The target is a DUF768 domain-containing protein from Bradyrhizobium.

Target sequence: MKLASDWERGLVIQFATWFIKQHDLKLEDQSTPALAAEFAAEMCEQVDCAINVEAPSREEVERWVREEISDLQMEEWDQLGRPL

Starting binder: PPPLSDEEKSMYIYIFVRHVFAILDEAGVSDAEVVIDAFRSFKASVREARPSSEEEILRLIRENIEAFAEKYGLEEALRRLQ

All structures and outcomes here come from computation, so they are plausible predictions that no measurement has verified.

## Round 1

The predicted affinity conferred by V17->G and V35->I far exceeds that of the starting binder. On the binder's first helix, G17 gives up valine's contact with target L11, while on the second, the longer I35 keeps target M43 and adds W18. Binder F39 also gains target L11 and F15, although binder I13 loses L11. Removing one side chain and extending another may let the hydrophobic surfaces nest more closely, but their contributions cannot be separated. Both enter the baseline, the best design so far.

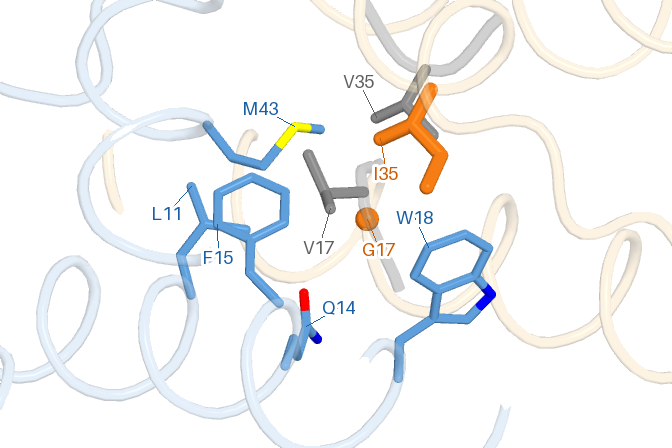
V17->G and V35->I near target L11, Q14, F15, W18 and M43, with old side chains in gray, new ones in orange and target residues in blue. Here and below, any dashes link polar atoms that lie close in one sampled model; the description keeps to bonds found in a majority of the models.

## Round 2

Against the baseline, I13->L and R18->L are predicted to make a better binder. Both sit on the first helix. Position 13 goes from resting on target I51 to only brushing L11 and I51. Binder R18 hardly reached target Q14, whereas L18 lies against it with a backbone hydrogen bond. That closer fit may help, though neither mutation is tested alone. Both are kept.

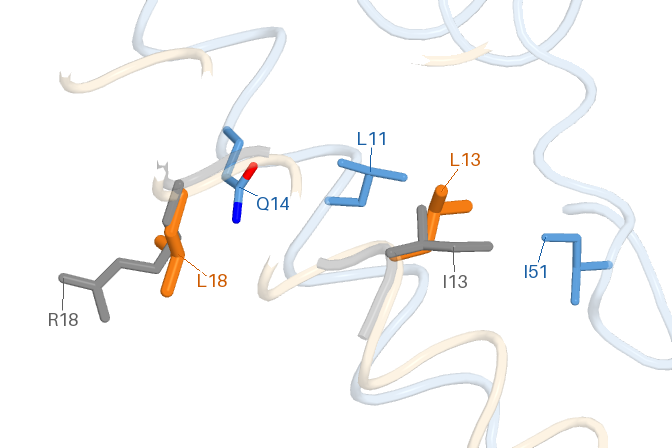
I13->L and R18->L beside target L11, Q14 and I51.

## Round 3

Entry G28->K, K43->A, R62->E and F68->M — predicted effect: favorable for binding. Only position 43, on the second helix, steadily touches the target. Its lysine made a salt bridge with target D48, hydrogen-bonded to the backbone of V47 and D48, and leaned on I51; alanine simply sits against A50.

Elsewhere, binder K9 gains target I51 and V53, and binder S10 hydrogen-bonds to target E8, while binder L18, D25 and R40 each lose a contact. The D48 salt bridge appears dispensable, but no single mutation can take the credit. All four carry forward.

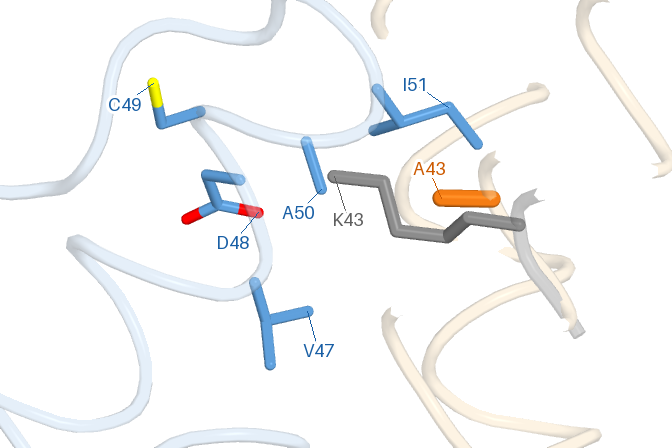
K43->A alongside target V47, D48, C49, A50 and I51.

## Round 4

The predicted outcome of K9->L for engagement of the target is a loss. Binder K9, early in the first helix, lies along target I51 and V53 and hydrogen-bonds to the I51 backbone. Leucine retains only V53. Lysine probably suits this spot because it combines a long nonpolar stem with a hydrogen-bonding tip. K9 stays.

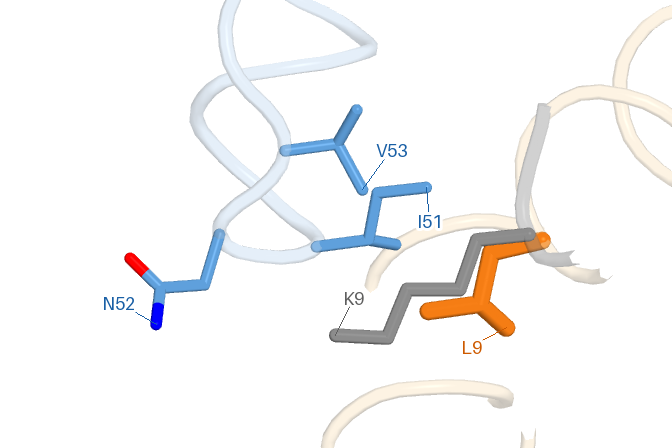
K9->L next to target I51, N52 and V53.

## Round 5

With M11->W, predicted affinity trails that of the baseline. Either side chain rests on target W7, so the larger ring gains no partner. Meanwhile, binder S10, I35 and V46 lose their packing against target E8, F15 and I51, respectively. A rigid indole may shift the binder where flexible methionine adapts. M11 is retained.

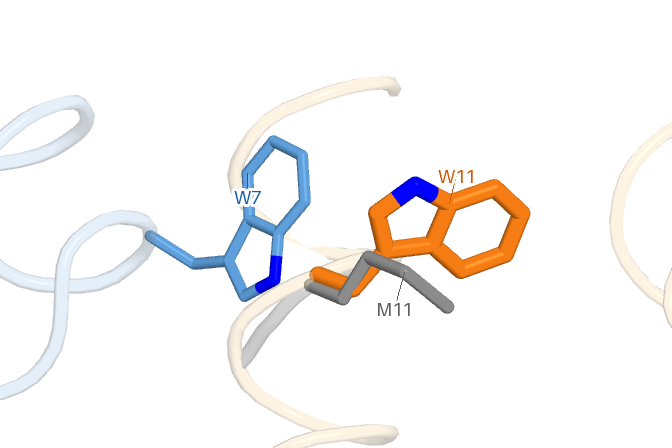
M11->W beside target W7.

## Round 6

Relative to the baseline, Y14->R is predicted to leave a much poorer binder. Binder Y14 spreads across target W7, G10 and Q14. Arginine keeps W7, G10 and the backbone hydrogen bond to Q14, but no longer packs against Q14, and binder S10 and I35 slip off target E8 and F15. A flat ring likely covers the helix surface exposed at G10 better than a flexible, charged chain. The mutation is dropped.

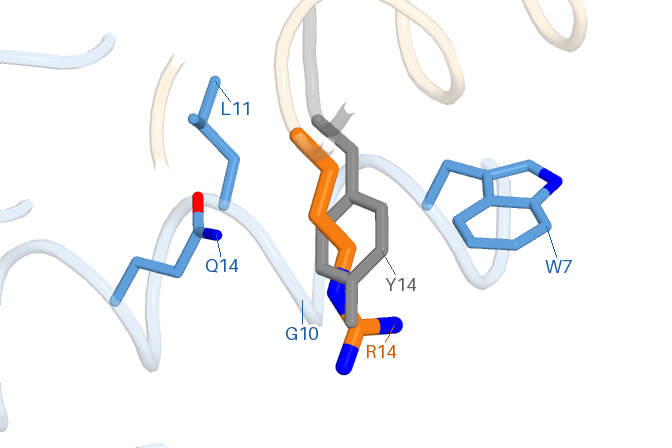
Y14->R with target W7, G10, L11 and Q14.

## Round 7

Entry E7->D, G17->D, V29->F and A32->G — predicted effect: strongly unfavorable for binding. The variant has no reliable placement, so its contacts are unknown. In the baseline, binder E7, G17 and V29 only graze the target, while A32 meets target W18 and F39. Aspartate at 17 could put charge near a hydrophobic surface, and glycine at 32 removes a methyl group and may loosen the helix, but the cause remains open. None is kept.

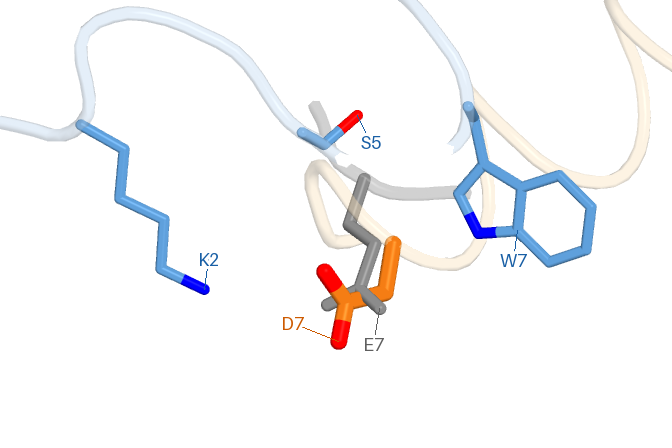
E7->D near target K2, S5 and W7, with the variant laid onto the earlier design's pose.

## Round 8

For K9->L together with A32->T, the modelled outcome for target engagement is a large loss. Binder position 9 now loses its hold on both target I51 and V53. At the start of the second helix, T32 touches target W18 and F39 just as alanine did. Since K9->L alone costs less, threonine seems to add to the damage, perhaps because its branched, polar side chain fits poorly against these rings. The baseline stands.

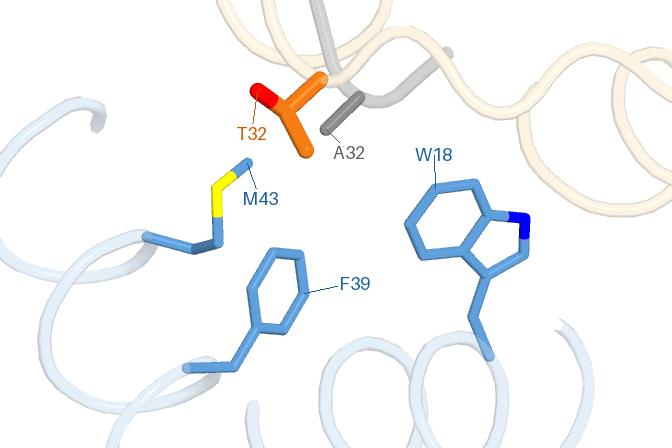
A32->T near target W18, F39 and M43.

## Round 9

The computed affinity with M11->P falls far below the baseline's. Proline still touches target W7, but nearby binder K9 loses its hydrogen bond and its packing at target I51 and V53. Proline cannot donate a backbone hydrogen bond, so it plausibly distorts the stretch of helix that positions K9. M11 remains.

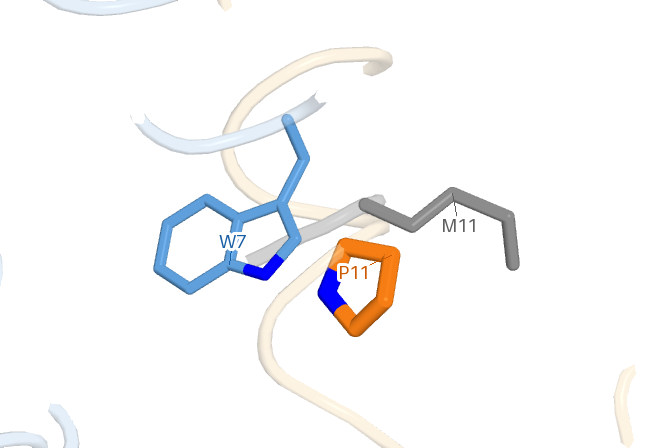
M11->P next to target W7.

## Round 10

Against the baseline, F21->L and A43->V are expected to weaken binding greatly. Binder F21, on the first helix, spans target Q14, F15 and W18; leucine misses F15. Binder V43 meets target A50 as alanine did. New contacts appear, including a hydrogen bond from binder D25 to target Q22, but binder K9 and S10 lose theirs to target I51 and E8. The missing aromatic ring is a reasonable suspect, though valine may contribute. Both are discarded.

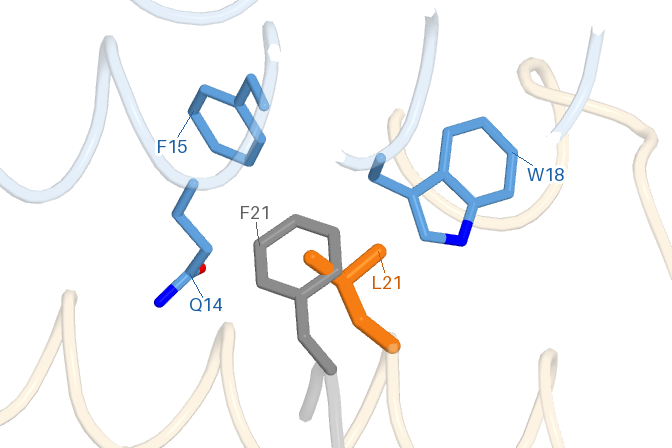
F21->L against target Q14, F15 and W18.

## Round 11

Entry F39->R — predicted effect: highly unfavorable for binding. Binder F39 extends from the second helix into a hydrophobic patch formed by target L11, F15 and V47. With arginine, the model cannot place the binder confidently. Burying a charge among these nonpolar side chains is probably too costly, which points to F39 as an anchor. It stays.

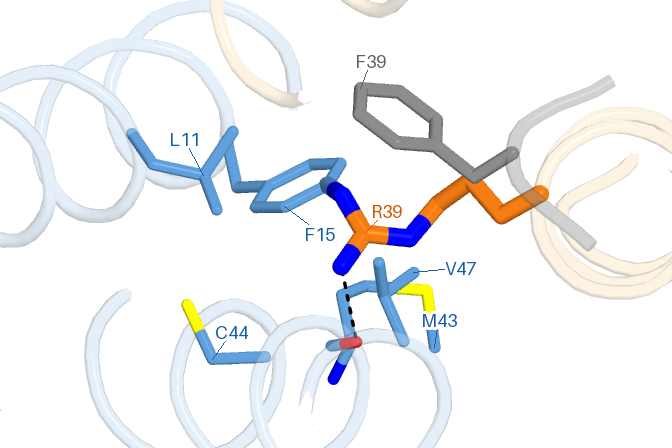
F39->R among target L11, F15, M43, C44 and V47.

## Round 12

The predicted result of S30->D and A32->F for engagement is a loss. In the binder's loop, S30 only skimmed target W18 and Q22, whereas D30 settles against Q22. F32 reaches the same target W18 and F39 as alanine, and binder I35 loses target F15. The bulky ring may prop the surfaces apart, although its effect is not isolated. Neither mutation carries forward.

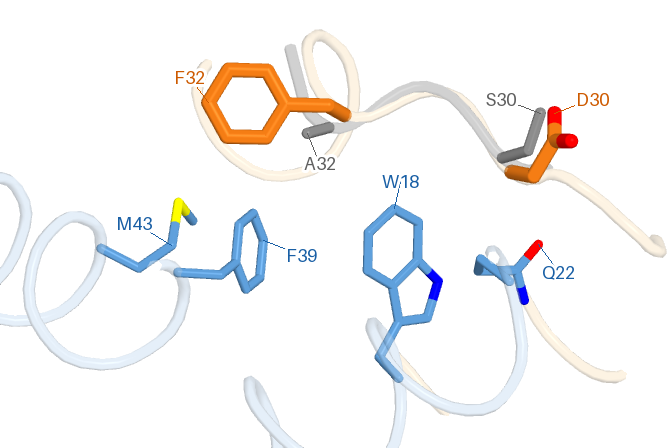
S30->D and A32->F near target W18, Q22, F39 and M43.

## Round 13

With G17->L, D25->Q, I36->N and R47->W, expected affinity trails the baseline by a wide margin. No dependable pose emerges. In the baseline, binder G17 hardly touches target Q14, D25 forms a salt bridge with target K21, I36 lies on target M43 and Q46, and R47 hydrogen-bonds to the target's A50 backbone. Crowding at 17, loss of a charge pair or added polarity at 36 could each matter. All four are dropped.

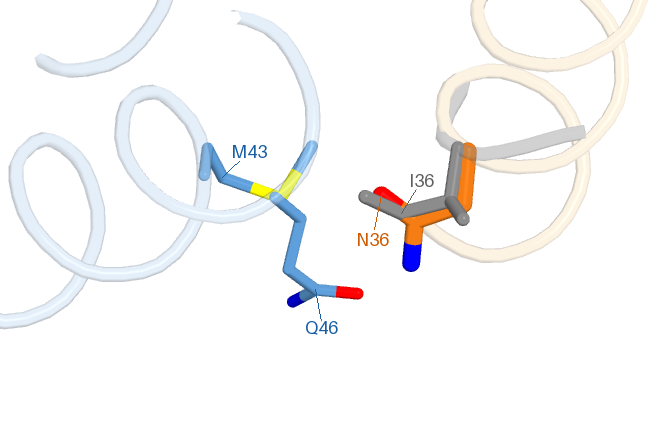
I36->N near target M43 and Q46, with the variant superimposed on the earlier design's pose.

## Round 14

Compared with the baseline, L13->V and D31->Q are predicted to leave binding about the same. Binder L13 by now nestles against target L11, V47 and I51, and the shorter valine keeps the first two. Loop position 31 only brushes target W18 either way. Binder D6 gains target V53, while binder A32, I35 and A43 each shed a contact. Position 13 seems to tolerate a smaller aliphatic residue, but the baseline is unchanged.

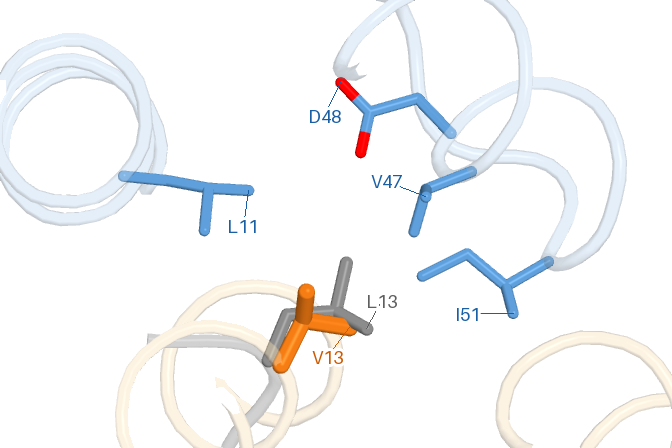
L13->V beside target L11, V47, D48 and I51.

## Round 15

Entry A32->M — predicted effect: unfavorable for binding. Methionine keeps target F39 but loses W18, and binder I35 again parts from target F15, as it did in the F32 variant. This lone mutation supports the inference that extra bulk at 32 disturbs the neighboring packing. Alanine is retained.

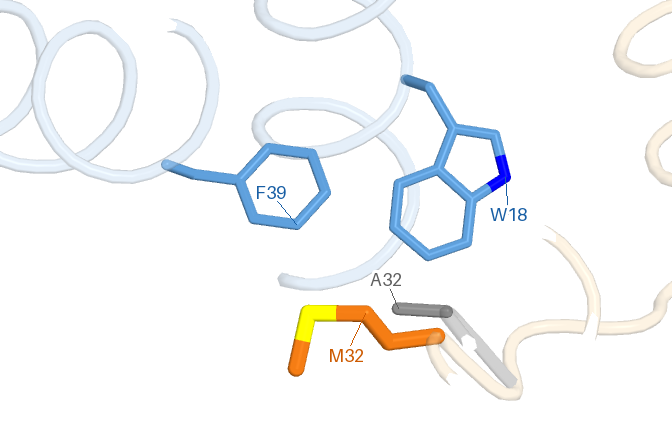
A32->M next to target W18 and F39.

## Round 16

For L13->Y, Y14->L, F21->Y and R47->W, the computed outcome for engagement is a severe loss. The binder's placement becomes too uncertain to assign contacts. Three mutations alter the face of the first helix that covers target W7, L11, F15 and W18, and the fourth removes the arginine that hydrogen-bonds to the target's A50 backbone. The fit may be upset in several places at once. None is adopted.

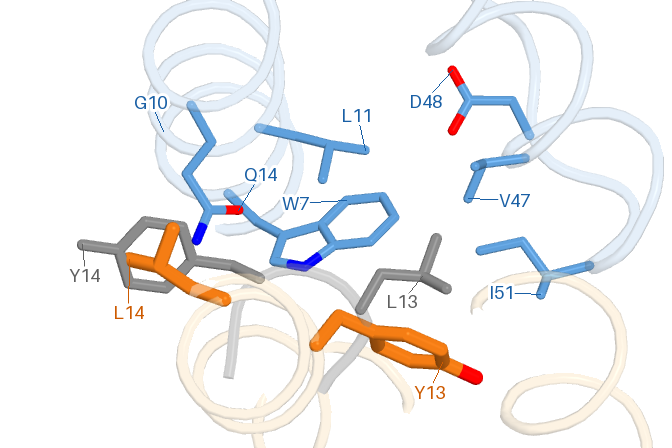
L13->Y and Y14->L with target W7, G10, L11, Q14, V47, D48 and I51.

## Round 17

The predicted affinity conferred by I36->L exceeds that of the baseline. On the second helix, isoleucine touched target M43 and Q46, while leucine touches only Q46, so the contacts do not explain the gain. Leucine's greater preference for helices, or a less strained fit, might. L36 joins the baseline.

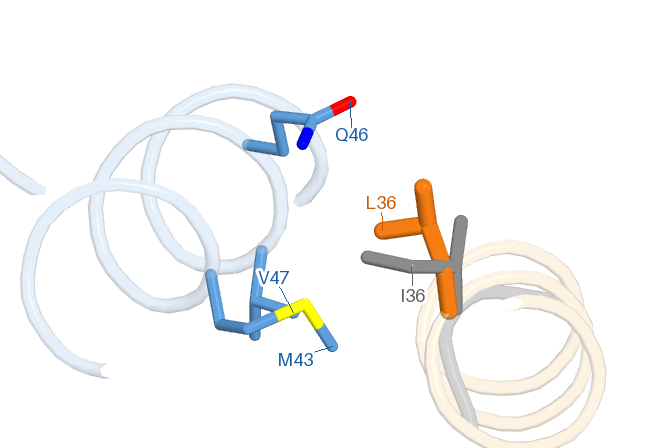
I36->L beside target M43, Q46 and V47.

## Round 18

Against the baseline, F21->Q and L36->W are predicted to give a far poorer binder. Binder Q21 keeps target W18 but loses Q14 and F15. W36 extends beyond target Q46 to F39, E42 and M43, while binder A32, I35 and A43 each lose a partner. Broader contact at 36 does not rescue the pair, perhaps because a polar residue now occupies an aromatic site or because tryptophan displaces its neighbors. Both are set aside.

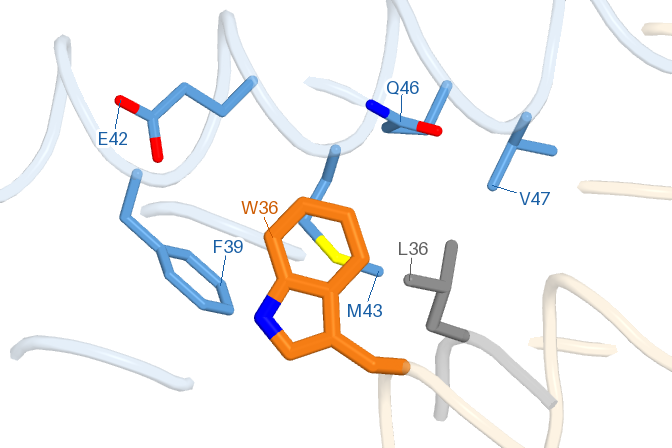
L36->W with target F39, E42, M43, Q46 and V47.

## Round 19

Entry F21->Y and F39->W — predicted effect: strongly unfavorable for binding. Binder Y21 gains a hydrogen bond to the target's Q14 backbone and keeps Q14 and W18, but loses F15. W39 touches target L11, F15 and V47 as phenylalanine did, while binder I35 and A43 lose target M43 and I51. Even modest enlargement may overfill these sites, though the two effects cannot be told apart. Both phenylalanines stay.

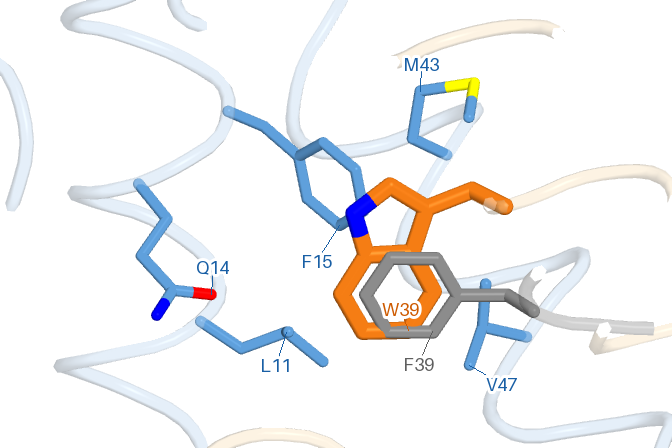
F39->W among target L11, Q14, F15, M43 and V47.

## Final design

The best design is the round 17 baseline, carrying I13->L, V17->G, R18->L, G28->K, V35->I, I36->L, K43->A, R62->E and F68->M. It is predicted to bind far better than the starting binder, with a confidently modelled interface.

Final sequence: PPPLSDEEKSMYLYIFGLHVFAILDEAKVSDAEVILDAFRSFAASVREARPSSEEEILRLIEENIEAMAEKYGLEEALRRLQ

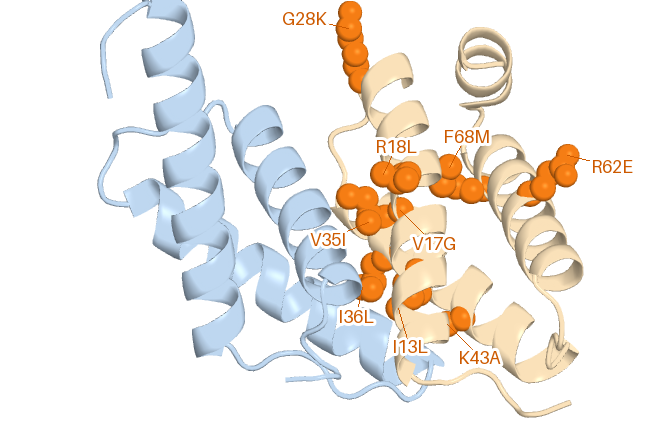
The whole final complex, with the target in pale blue, the binder in pale orange and side chains that differ from the start as orange spheres.

## What this target wants

The predictions favor two binder helices presenting closely fitted hydrophobic side chains. Phenylalanines at binder 21 and 39 cover target L11, F15, W18 and V47, supported by isoleucine at 35 and an aliphatic residue at 13. Binder Y14 supplies a flat ring over target W7, G10 and Q14, with flexible M11 beside W7 and leucine at 36 against target Q46. Binder 32 favors alanine, and small residues at 17 and 43 accompany predicted gains, though only in combination with other mutations.

Around the edge, the predictions favor binder K9 reaching the target's I51 backbone. The final model also pairs binder S10, D25 and R40 with target E8, K21 and Q46.

They disfavor arginine at binder 14 or 39, leucine at 9, proline or tryptophan at 11, and added bulk at 32. Every replacement of binder F21 also fares poorly, although none is tested alone. Overall, the model prefers side chains that fit their space and preserve their neighbors' packing to those that merely reach more of the target.